Substitutions in a minibinder against SixA

The target was the phosphohistidine phosphatase SixA from Marinimicrobium.

Target sequence: MKTLFIMRHGQAQTKASSDAERPLTARGEADVERVANALSDELSDLDQLWVSPYRRARQTAAIVNQVLGRGAEPVETELLTPEADLEALCAQLQACEEDNLMLVSHMPLVGDLIHYLTGAEPGRYTMGTASVACLTLDVVAGGVGELRWLRHRED

Starting minibinder, 67 residues: SDREEALKIGREGVKENKKLAKIYGDAETFDEEELYKKVEEYIDKNSDLPLEKLIEKLLRYIQQIGF

A model of the two together, with the target as the first chain:
């Protein structure tokens, strides 16, 4: 059984040289730190943290790592970018032998992944910045995952 | 025109994204005018797409850049 934590990056500045270079706001950094601290027990056994190479996602993952005291660097992957292919992401998740994973990524991809794995109707779950979803699944396939909880930054 | 229709739908998408930002408490940094600018640029860069495909991609793009 895999446990999958799906996190949307923290609040990011709108203006930057490109979308990929948009950094977190000061509030976004604080939100991520607060959420990670609130979830430290739930995240204590993470095997790997996968992250989009976009700046706001990398900054989010770095804060989560710091709060959790993790020494291992987040695994950067193009499979978590906003335009990434959902089927390719699911194939890589299925190929991964680790049981406890965190993904730090973006809307709409994080929403699409949750809907695909749980079988929920599109639009049922929307992720705010710094939201974290916890799913459990025996296989990475459509409609067989269970959403255990969804936490928003102000919960 | 296809461009005018895409702009209309994109601007409505930005307004919906603003409502979501308010719900999640992210409205302080929401820059509606910057998003309108990015929508226009996206439409012009992707003007070779059929309208239906352009609209689909545009609405997903707005979620990516919205907040």
């Amino acid at each position: 059984m895999k446990t999958l934590f799906i996190m949307r990056h923290g609040q990011a500045q709108t203006k930057a040289s490109s979308d990929a270079e948009r950094p977190l706001t000061a509030r976004g950094e604080a939100d991520v730190e607060r959420v990670a601290n609130a979830l430290s027990d739930e995240l204590s056994d993470l095997d790997q943290l996968w992250v989009s190479p976009y700046r706001r996602a990398r900054q989010t993952a770095a804060i989560v790592n710091q709060v959790l005291g993790r020494g291992a660097e987040p695994v950067e992957t193009e499979l978590l970018t906003p335009e990434a292919d959902l089927e390719a992401l699911c194939a890589q998740l299925q190929a991964c032998e680790e049981d406890n994973l965190m993904l730090v990524s973006h809307m709409p991809l994080v929403g699409d992944l949750i809907h695909y794995l749980t079988g929920a109707e599109p639009g049922r779950y929307t992720m705010g910045t710094a939201s974290v979803a916890c799913l459990t699944l025996d296989v990475v396939a459509g409609g067989v995952g269970e959403l255990r909880w969804l936490r928003h930054r102000e919960d | 025109s296809d461009r005018e229709e895409a702009l209309k739908i994109g601007r409505e998408g930005v307004k919906e994204n603003k409502k979501l930002a308010k719900i999640y408490g992210d409205a302080e940094t929401f820059d509606e005018e910057e998003l309108y600018k990015k929508v226009e640029e996206y439409i012009d860069k992707n003007s070779d797409l059929p309208l239906e495909k352009l609209i689909e991609k545009l609405l997903r793009y707005i979620q990516q850049i919205g907040f």

All structures and binding outcomes described here were predicted by computation, and none was measured.

The first trial changed the binder's tyrosine 24 to serine and isoleucine 65 to asparagine. It scored below the starting design, which remained the baseline. In helix 1, Tyr24 had lain against the target's Thr126, Met127, Gly128 and His152 and hydrogen-bonded to the backbone of Thr126. Serine kept only a backbone hydrogen bond to target Arg153. In helix 3, Ile65 had grazed the target, while asparagine made no lasting contact. Elsewhere, binder Glu28 gained a bond to target Gln11, but contacts with target Thr14 and Asp19 were lost. Either substitution could have caused the drop.

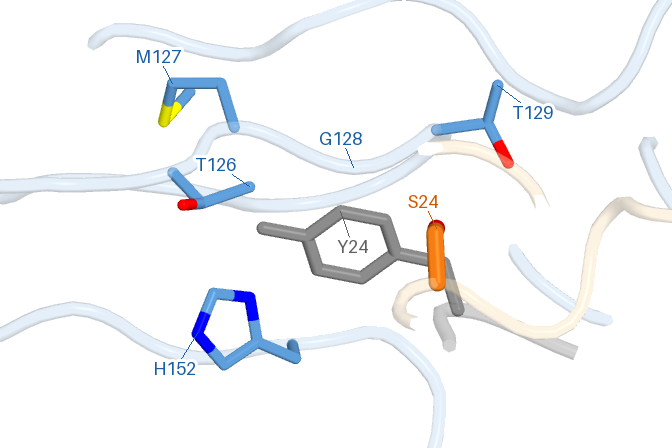
Tyrosine 24 to serine near target Thr126, Met127 and His152, with the old side chain gray, the new one orange and target residues blue. Throughout, dashed lines are the polar contacts of just the one model drawn; the description keeps to bonds found in a majority of the models.

Trial 2 changed arginine 60 to tyrosine in the binder's helix 3, and it scored far below the baseline. Arg60 had rested against target Pro108 and formed a salt bridge with target Asp112. The variant could not be placed reliably on SixA. A neutral ring cannot replace that charge pairing, which may explain the loss.

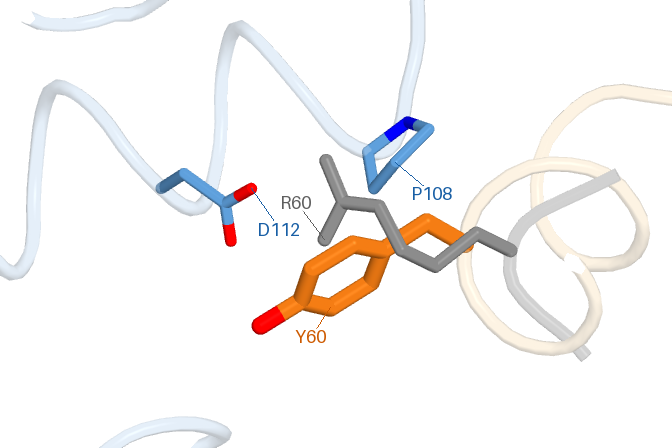
Arginine 60 to tyrosine, with target Pro108 and Asp112.

Trial 3 paired tyrosine 24 to threonine with lysine 38 to asparagine, and was far inferior by the score. Threonine lacks the broad ring that had covered the target around Met127. Lys38, in the binder's helix 2, had hydrogen-bonded to the backbone of target Thr14, though it sat near the like charge of target Arg22. No dependable complex emerged, and the two effects could not be separated.

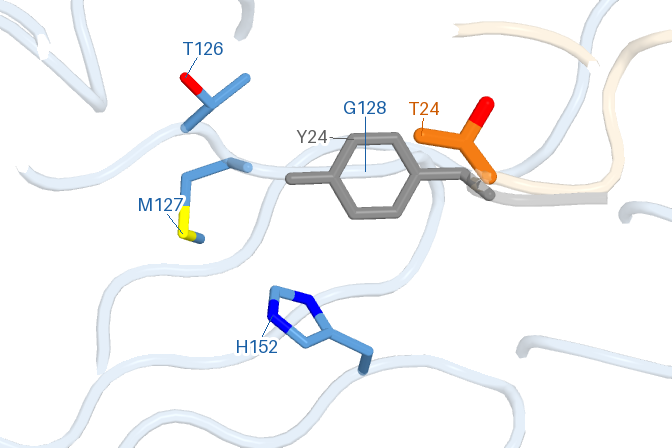
Tyrosine 24 to threonine, overlaid on the baseline pose beside target Thr126, Met127, Gly128 and His152.

In trial 4, glycine 25 to leucine and glutamine 64 to lysine together scored far below the baseline. The backbone of binder Gly25, in a loop, had bonded to target Arg27 and Arg153. Gln64, in helix 3, had bonded to target Asp19 and leaned on target Pro82. Glycine permits backbone shapes that leucine resists, so the loop may have been strained, but the variant's placement was too uncertain to tell.

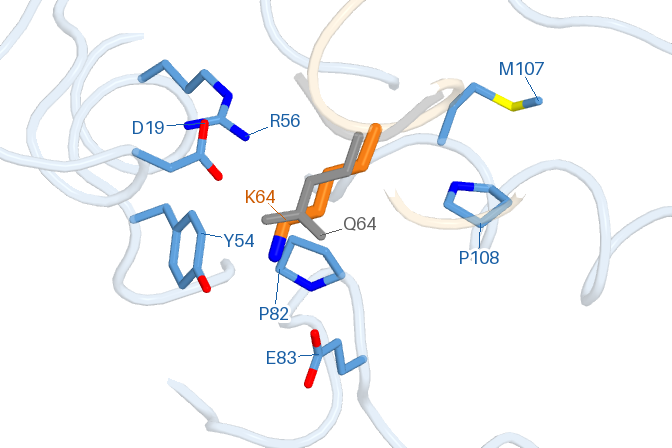
Glutamine 64 to lysine, overlaid on the baseline pose near target Asp19, Arg56 and Pro82.

Trial 5 combined glutamate 34 to isoleucine with phenylalanine 67 to glutamine. It was far inferior by the score. Glu34, in helix 2, had touched target Thr14 and Lys15, while Phe67, at the binder's tail, had sat against target Arg8 and Thr129. The pair removed a charge and an aromatic ring at once, and left no trustworthy arrangement to inspect.

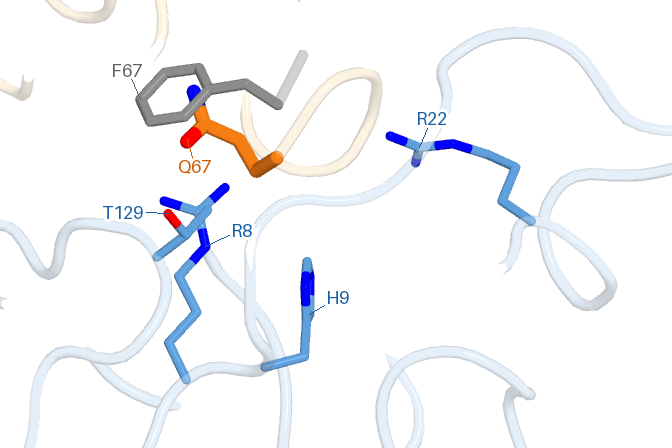
Phenylalanine 67 to glutamine, overlaid on the baseline pose with target Arg8, His9, Arg22 and Thr129.

Trial 6 changed threonine 29 to leucine and arginine 60 to methionine, and scored far below the baseline. The binder's loop residue Thr29 had contacted target Gln11 and bonded through its backbone to target Thr14. Methionine offers much of arginine's length but no charge for target Asp112. That was a plausible cost, although the complex was unresolved and Leu29 may have contributed.

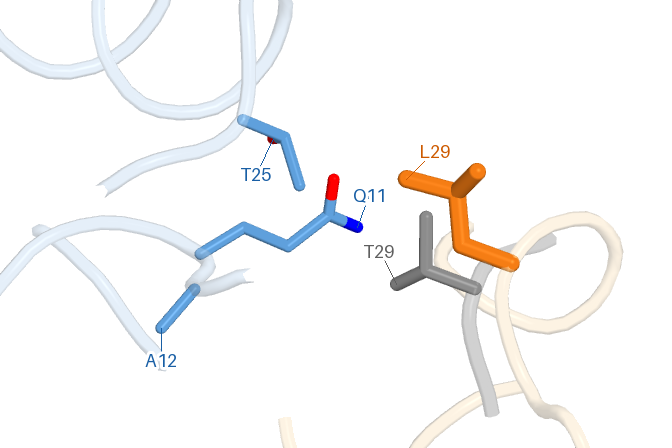
Threonine 29 to leucine, with target Gln11, Ala12 and Thr25.

Trial 7, phenylalanine 67 to isoleucine alone, scored far below the baseline. The binder no longer had a well-defined position. A flat ring can lie along an arginine such as target Arg8, and a branched hydrophobic side chain was apparently no replacement.

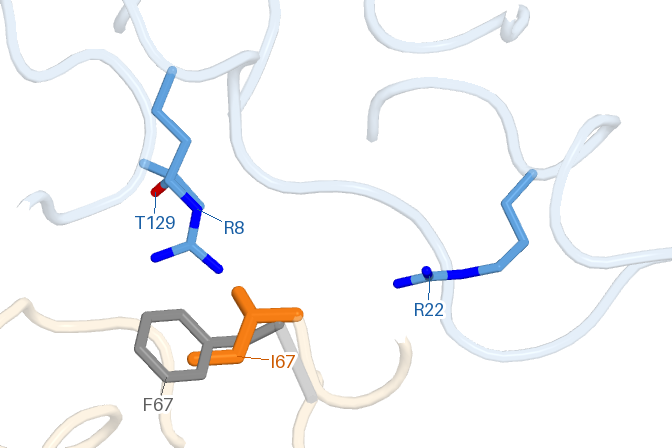
Phenylalanine 67 to isoleucine, with target Arg8, Arg22 and Thr129.

Trial 8 changed phenylalanine 67 to alanine and was inferior by the score. The ring's contacts with target Arg8 and Thr129 gave way to a hydrogen bond between the backbones of Ala67 and target Ala12. Binder Tyr24 also lost its bond to target Thr126, and binder Asp26 its salt bridge to target Arg27. The new backbone bond may be why alanine cost less than isoleucine.

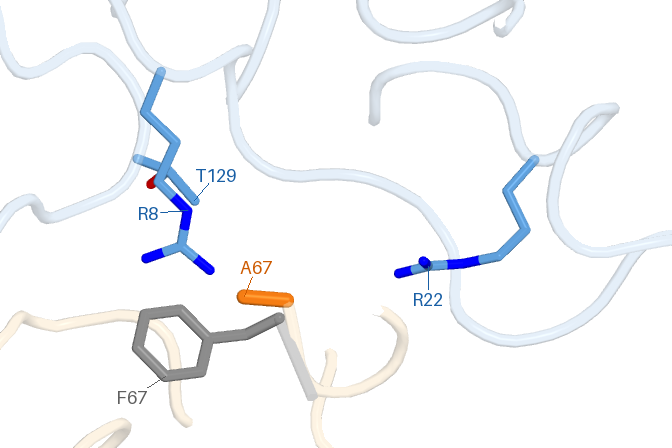
Phenylalanine 67 to alanine, with target Arg8, Arg22 and Thr129.

In trial 9, arginine 60 to isoleucine and glutamine 64 to methionine scored far below the baseline. Ile60 had no consistent contact with SixA. Met64 lay against target Pro82 and Glu83 but gave up the bond to target Asp19. Farther away, binder Tyr24 and Asp26 lost contacts too. Every variant lacking Arg60 had now fared badly, suggesting that its salt bridge mattered.

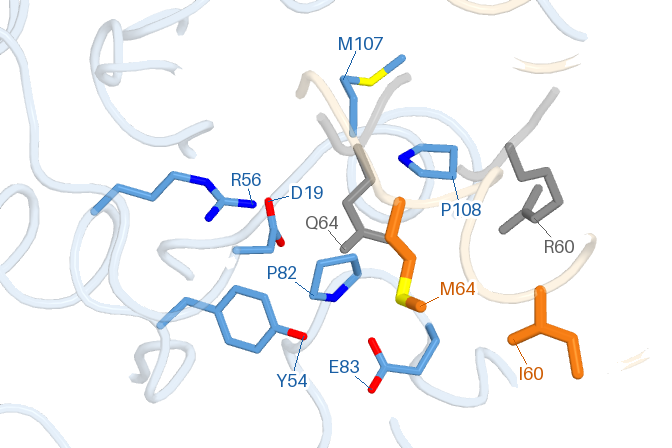
Glutamine 64 to methionine and arginine 60 to isoleucine, with target Asp19, Pro82, Glu83 and Pro108.

Trial 10 changed phenylalanine 67 to leucine and was far inferior by the score. As with isoleucine, no convincing complex was predicted. Hydrophobic bulk alone did not seem to suit the spot beside target Arg8 and Thr129.

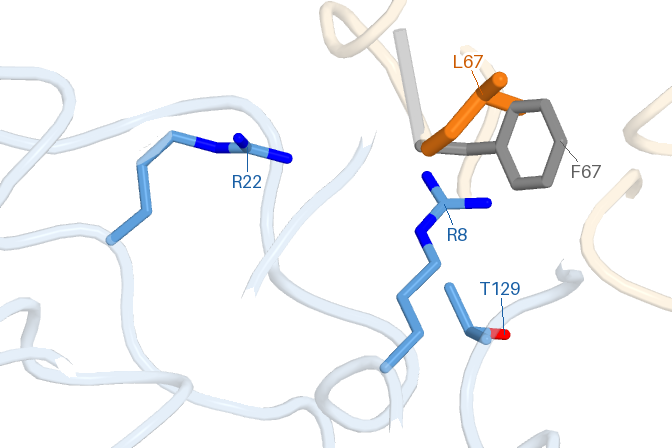
Phenylalanine 67 to leucine, with target Arg8, Arg22 and Thr129.

Trial 11 joined aspartate 26 to serine with glutamate 34 to leucine, and scored about level with the baseline. In the binder's loop, Asp26 had hydrogen-bonded to target Gln11 and Thr129 and paired with target Arg27. Serine kept only the Gln11 bond, and Leu34 merely brushed target Thr14 and Lys15. The lost contacts appeared dispensable in this combination, but neither substitution was carried forward.

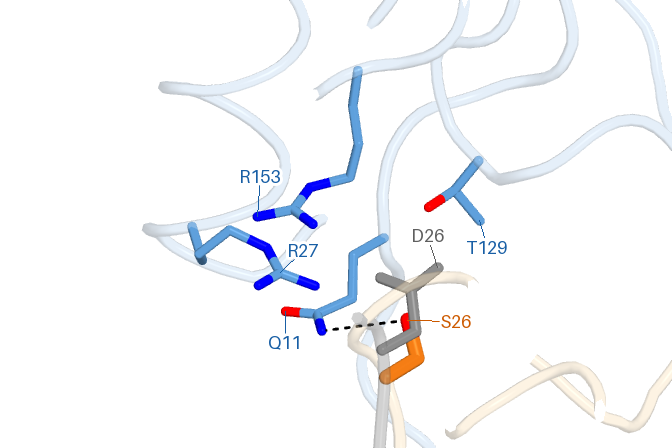
Aspartate 26 to serine, with target Gln11, Arg27, Thr129 and Arg153.

Trial 12 made phenylalanine 67 to glutamine by itself, and it scored far below the baseline. With a polar amide replacing the ring that had met target Arg8, the binder found no reliable placement. This substitution alone was therefore enough to produce a drop like that in trial 5.

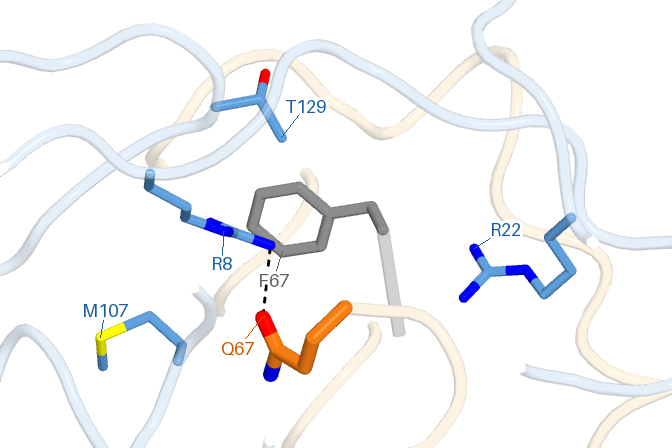
Phenylalanine 67 to glutamine, with target Arg8, Arg22, Met107 and Thr129.

Trial 13 changed glutamate 28 to aspartate in the binder's loop, and it scored above the baseline. Asp28 kept the salt bridge to target Arg27 and added a hydrogen bond to target Gln11. Being one carbon shorter probably put its carboxylate within reach of both partners. This design became the baseline.

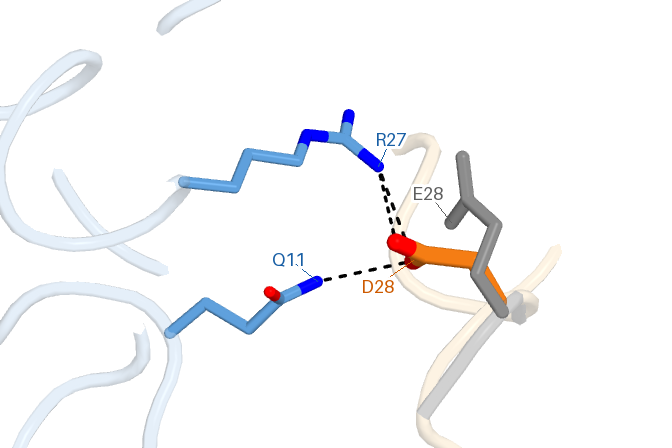
Glutamate 28 to aspartate, with target Gln11 and Arg27.

Trial 14 added tyrosine 24 to glycine and glutamine 63 to methionine, and was superior by the score. Gly24 gave up all the ring's contacts, keeping the backbone bond to target Arg153. In helix 3, Met63 lay against target Met107 and Pro108 as glutamine had, and its nonpolar side chain may have suited that patch better. Binder Asp28 lost its salt bridge, and binder Thr29 and Asp31 their contacts with target Thr14. The contacts alone did not explain the gain, and neither substitution was tested separately. Both joined Asp28 in the baseline.

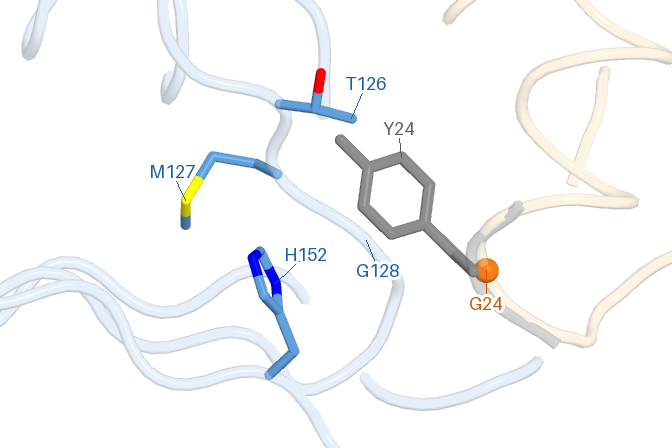
Tyrosine 24 to glycine, with target Thr126, Met127, Gly128 and His152.

In trial 15, glutamate 34 to phenylalanine and glutamine 64 to serine scored about the same as the baseline. Phe34 reached target Thr14, whereas Glu34 had by now drifted out of regular contact. Ser64 lost the bond to target Asp19 but still touched target Pro82 and kept a backbone bond to target Arg56. Neither substitution was retained.

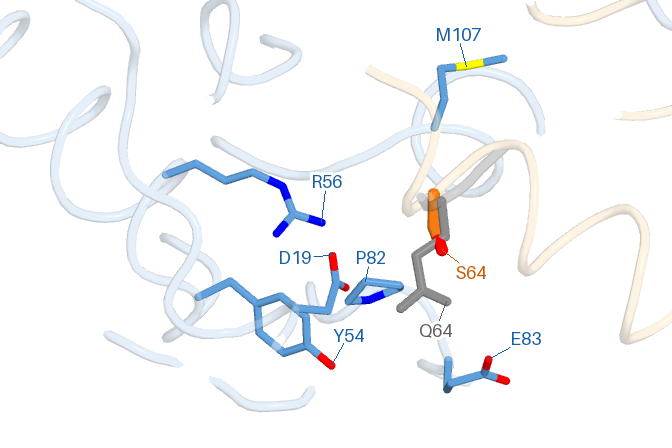
Glutamine 64 to serine, with target Asp19, Arg56 and Pro82.

Trial 16 changed only glutamine 64 to serine and was roughly equal by the score. Binder residues 64 and 65 both lost contact with target Asp19. The salt bridge to target Arg27 passed from binder Asp26 to Asp28, and the loop regained its contacts with target Thr14. These shifts may have offset each other, or the Asp19 bond may have mattered little. The baseline stayed as it was.

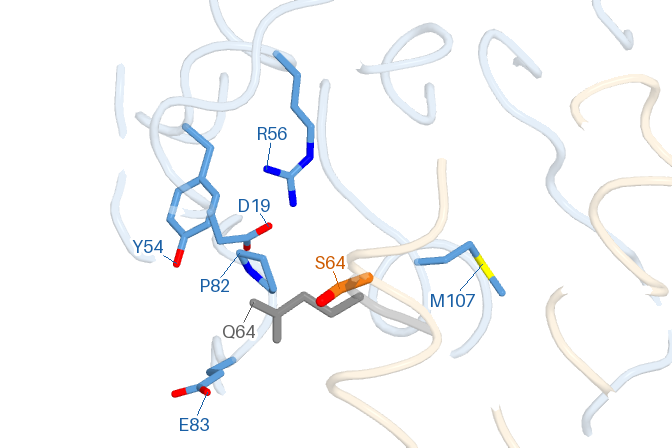
Glutamine 64 to serine as a single substitution, with target Asp19, Arg56 and Pro82.

The best design came from trial 14 and carried Gly24, Asp28 and Met63. It scored far above the starting design, and its interface was predicted with confidence.

Final sequence: SDREEALKIGREGVKENKKLAKIGGDADTFDEEELYKKVEEYIDKNSDLPLEKLIEKLLRYIMQIGF

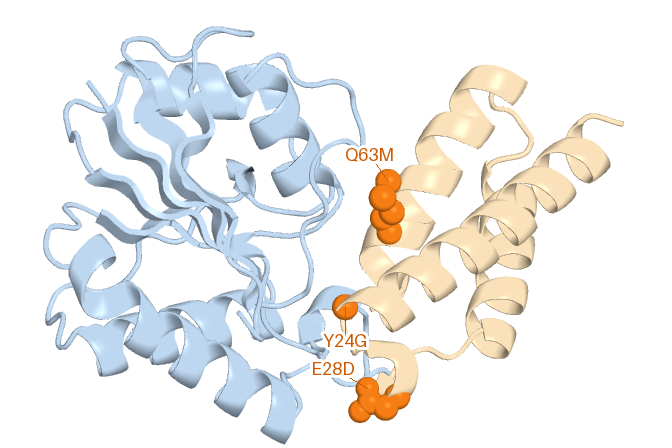
The final complex, with the target pale blue, the binder pale orange and the side chains that differ from the start as orange spheres.

Against SixA, the predictions favored a binder with phenylalanine at 67, beside target Arg8 and Thr129, and arginine at 60, resting on target Pro108 and paired with Asp112. They also favored a loop that offered backbone hydrogen bonds from positions 24 and 25 to target Arg153 and Arg27, and short polar side chains at 26 and 28 to target Gln11, with aspartate preferred over glutamate at 28. Methionine at 63, on the target's nonpolar Met107 and Pro108, was favored together with glycine at 24, so a ring at 24 was not essential. Position 64 accepted either glutamine or serine, and position 34 tolerated hydrophobic residues in two paired trials.

The clearest things to avoid, by these predictions, were aliphatic side chains or glutamine at 67 and the loss of arginine at 60. Serine or threonine at 24, leucine at 25 or 29, asparagine at 38 or 65, and lysine or methionine at 64 appeared only in lower-scoring pairs, so their individual effects remained uncertain.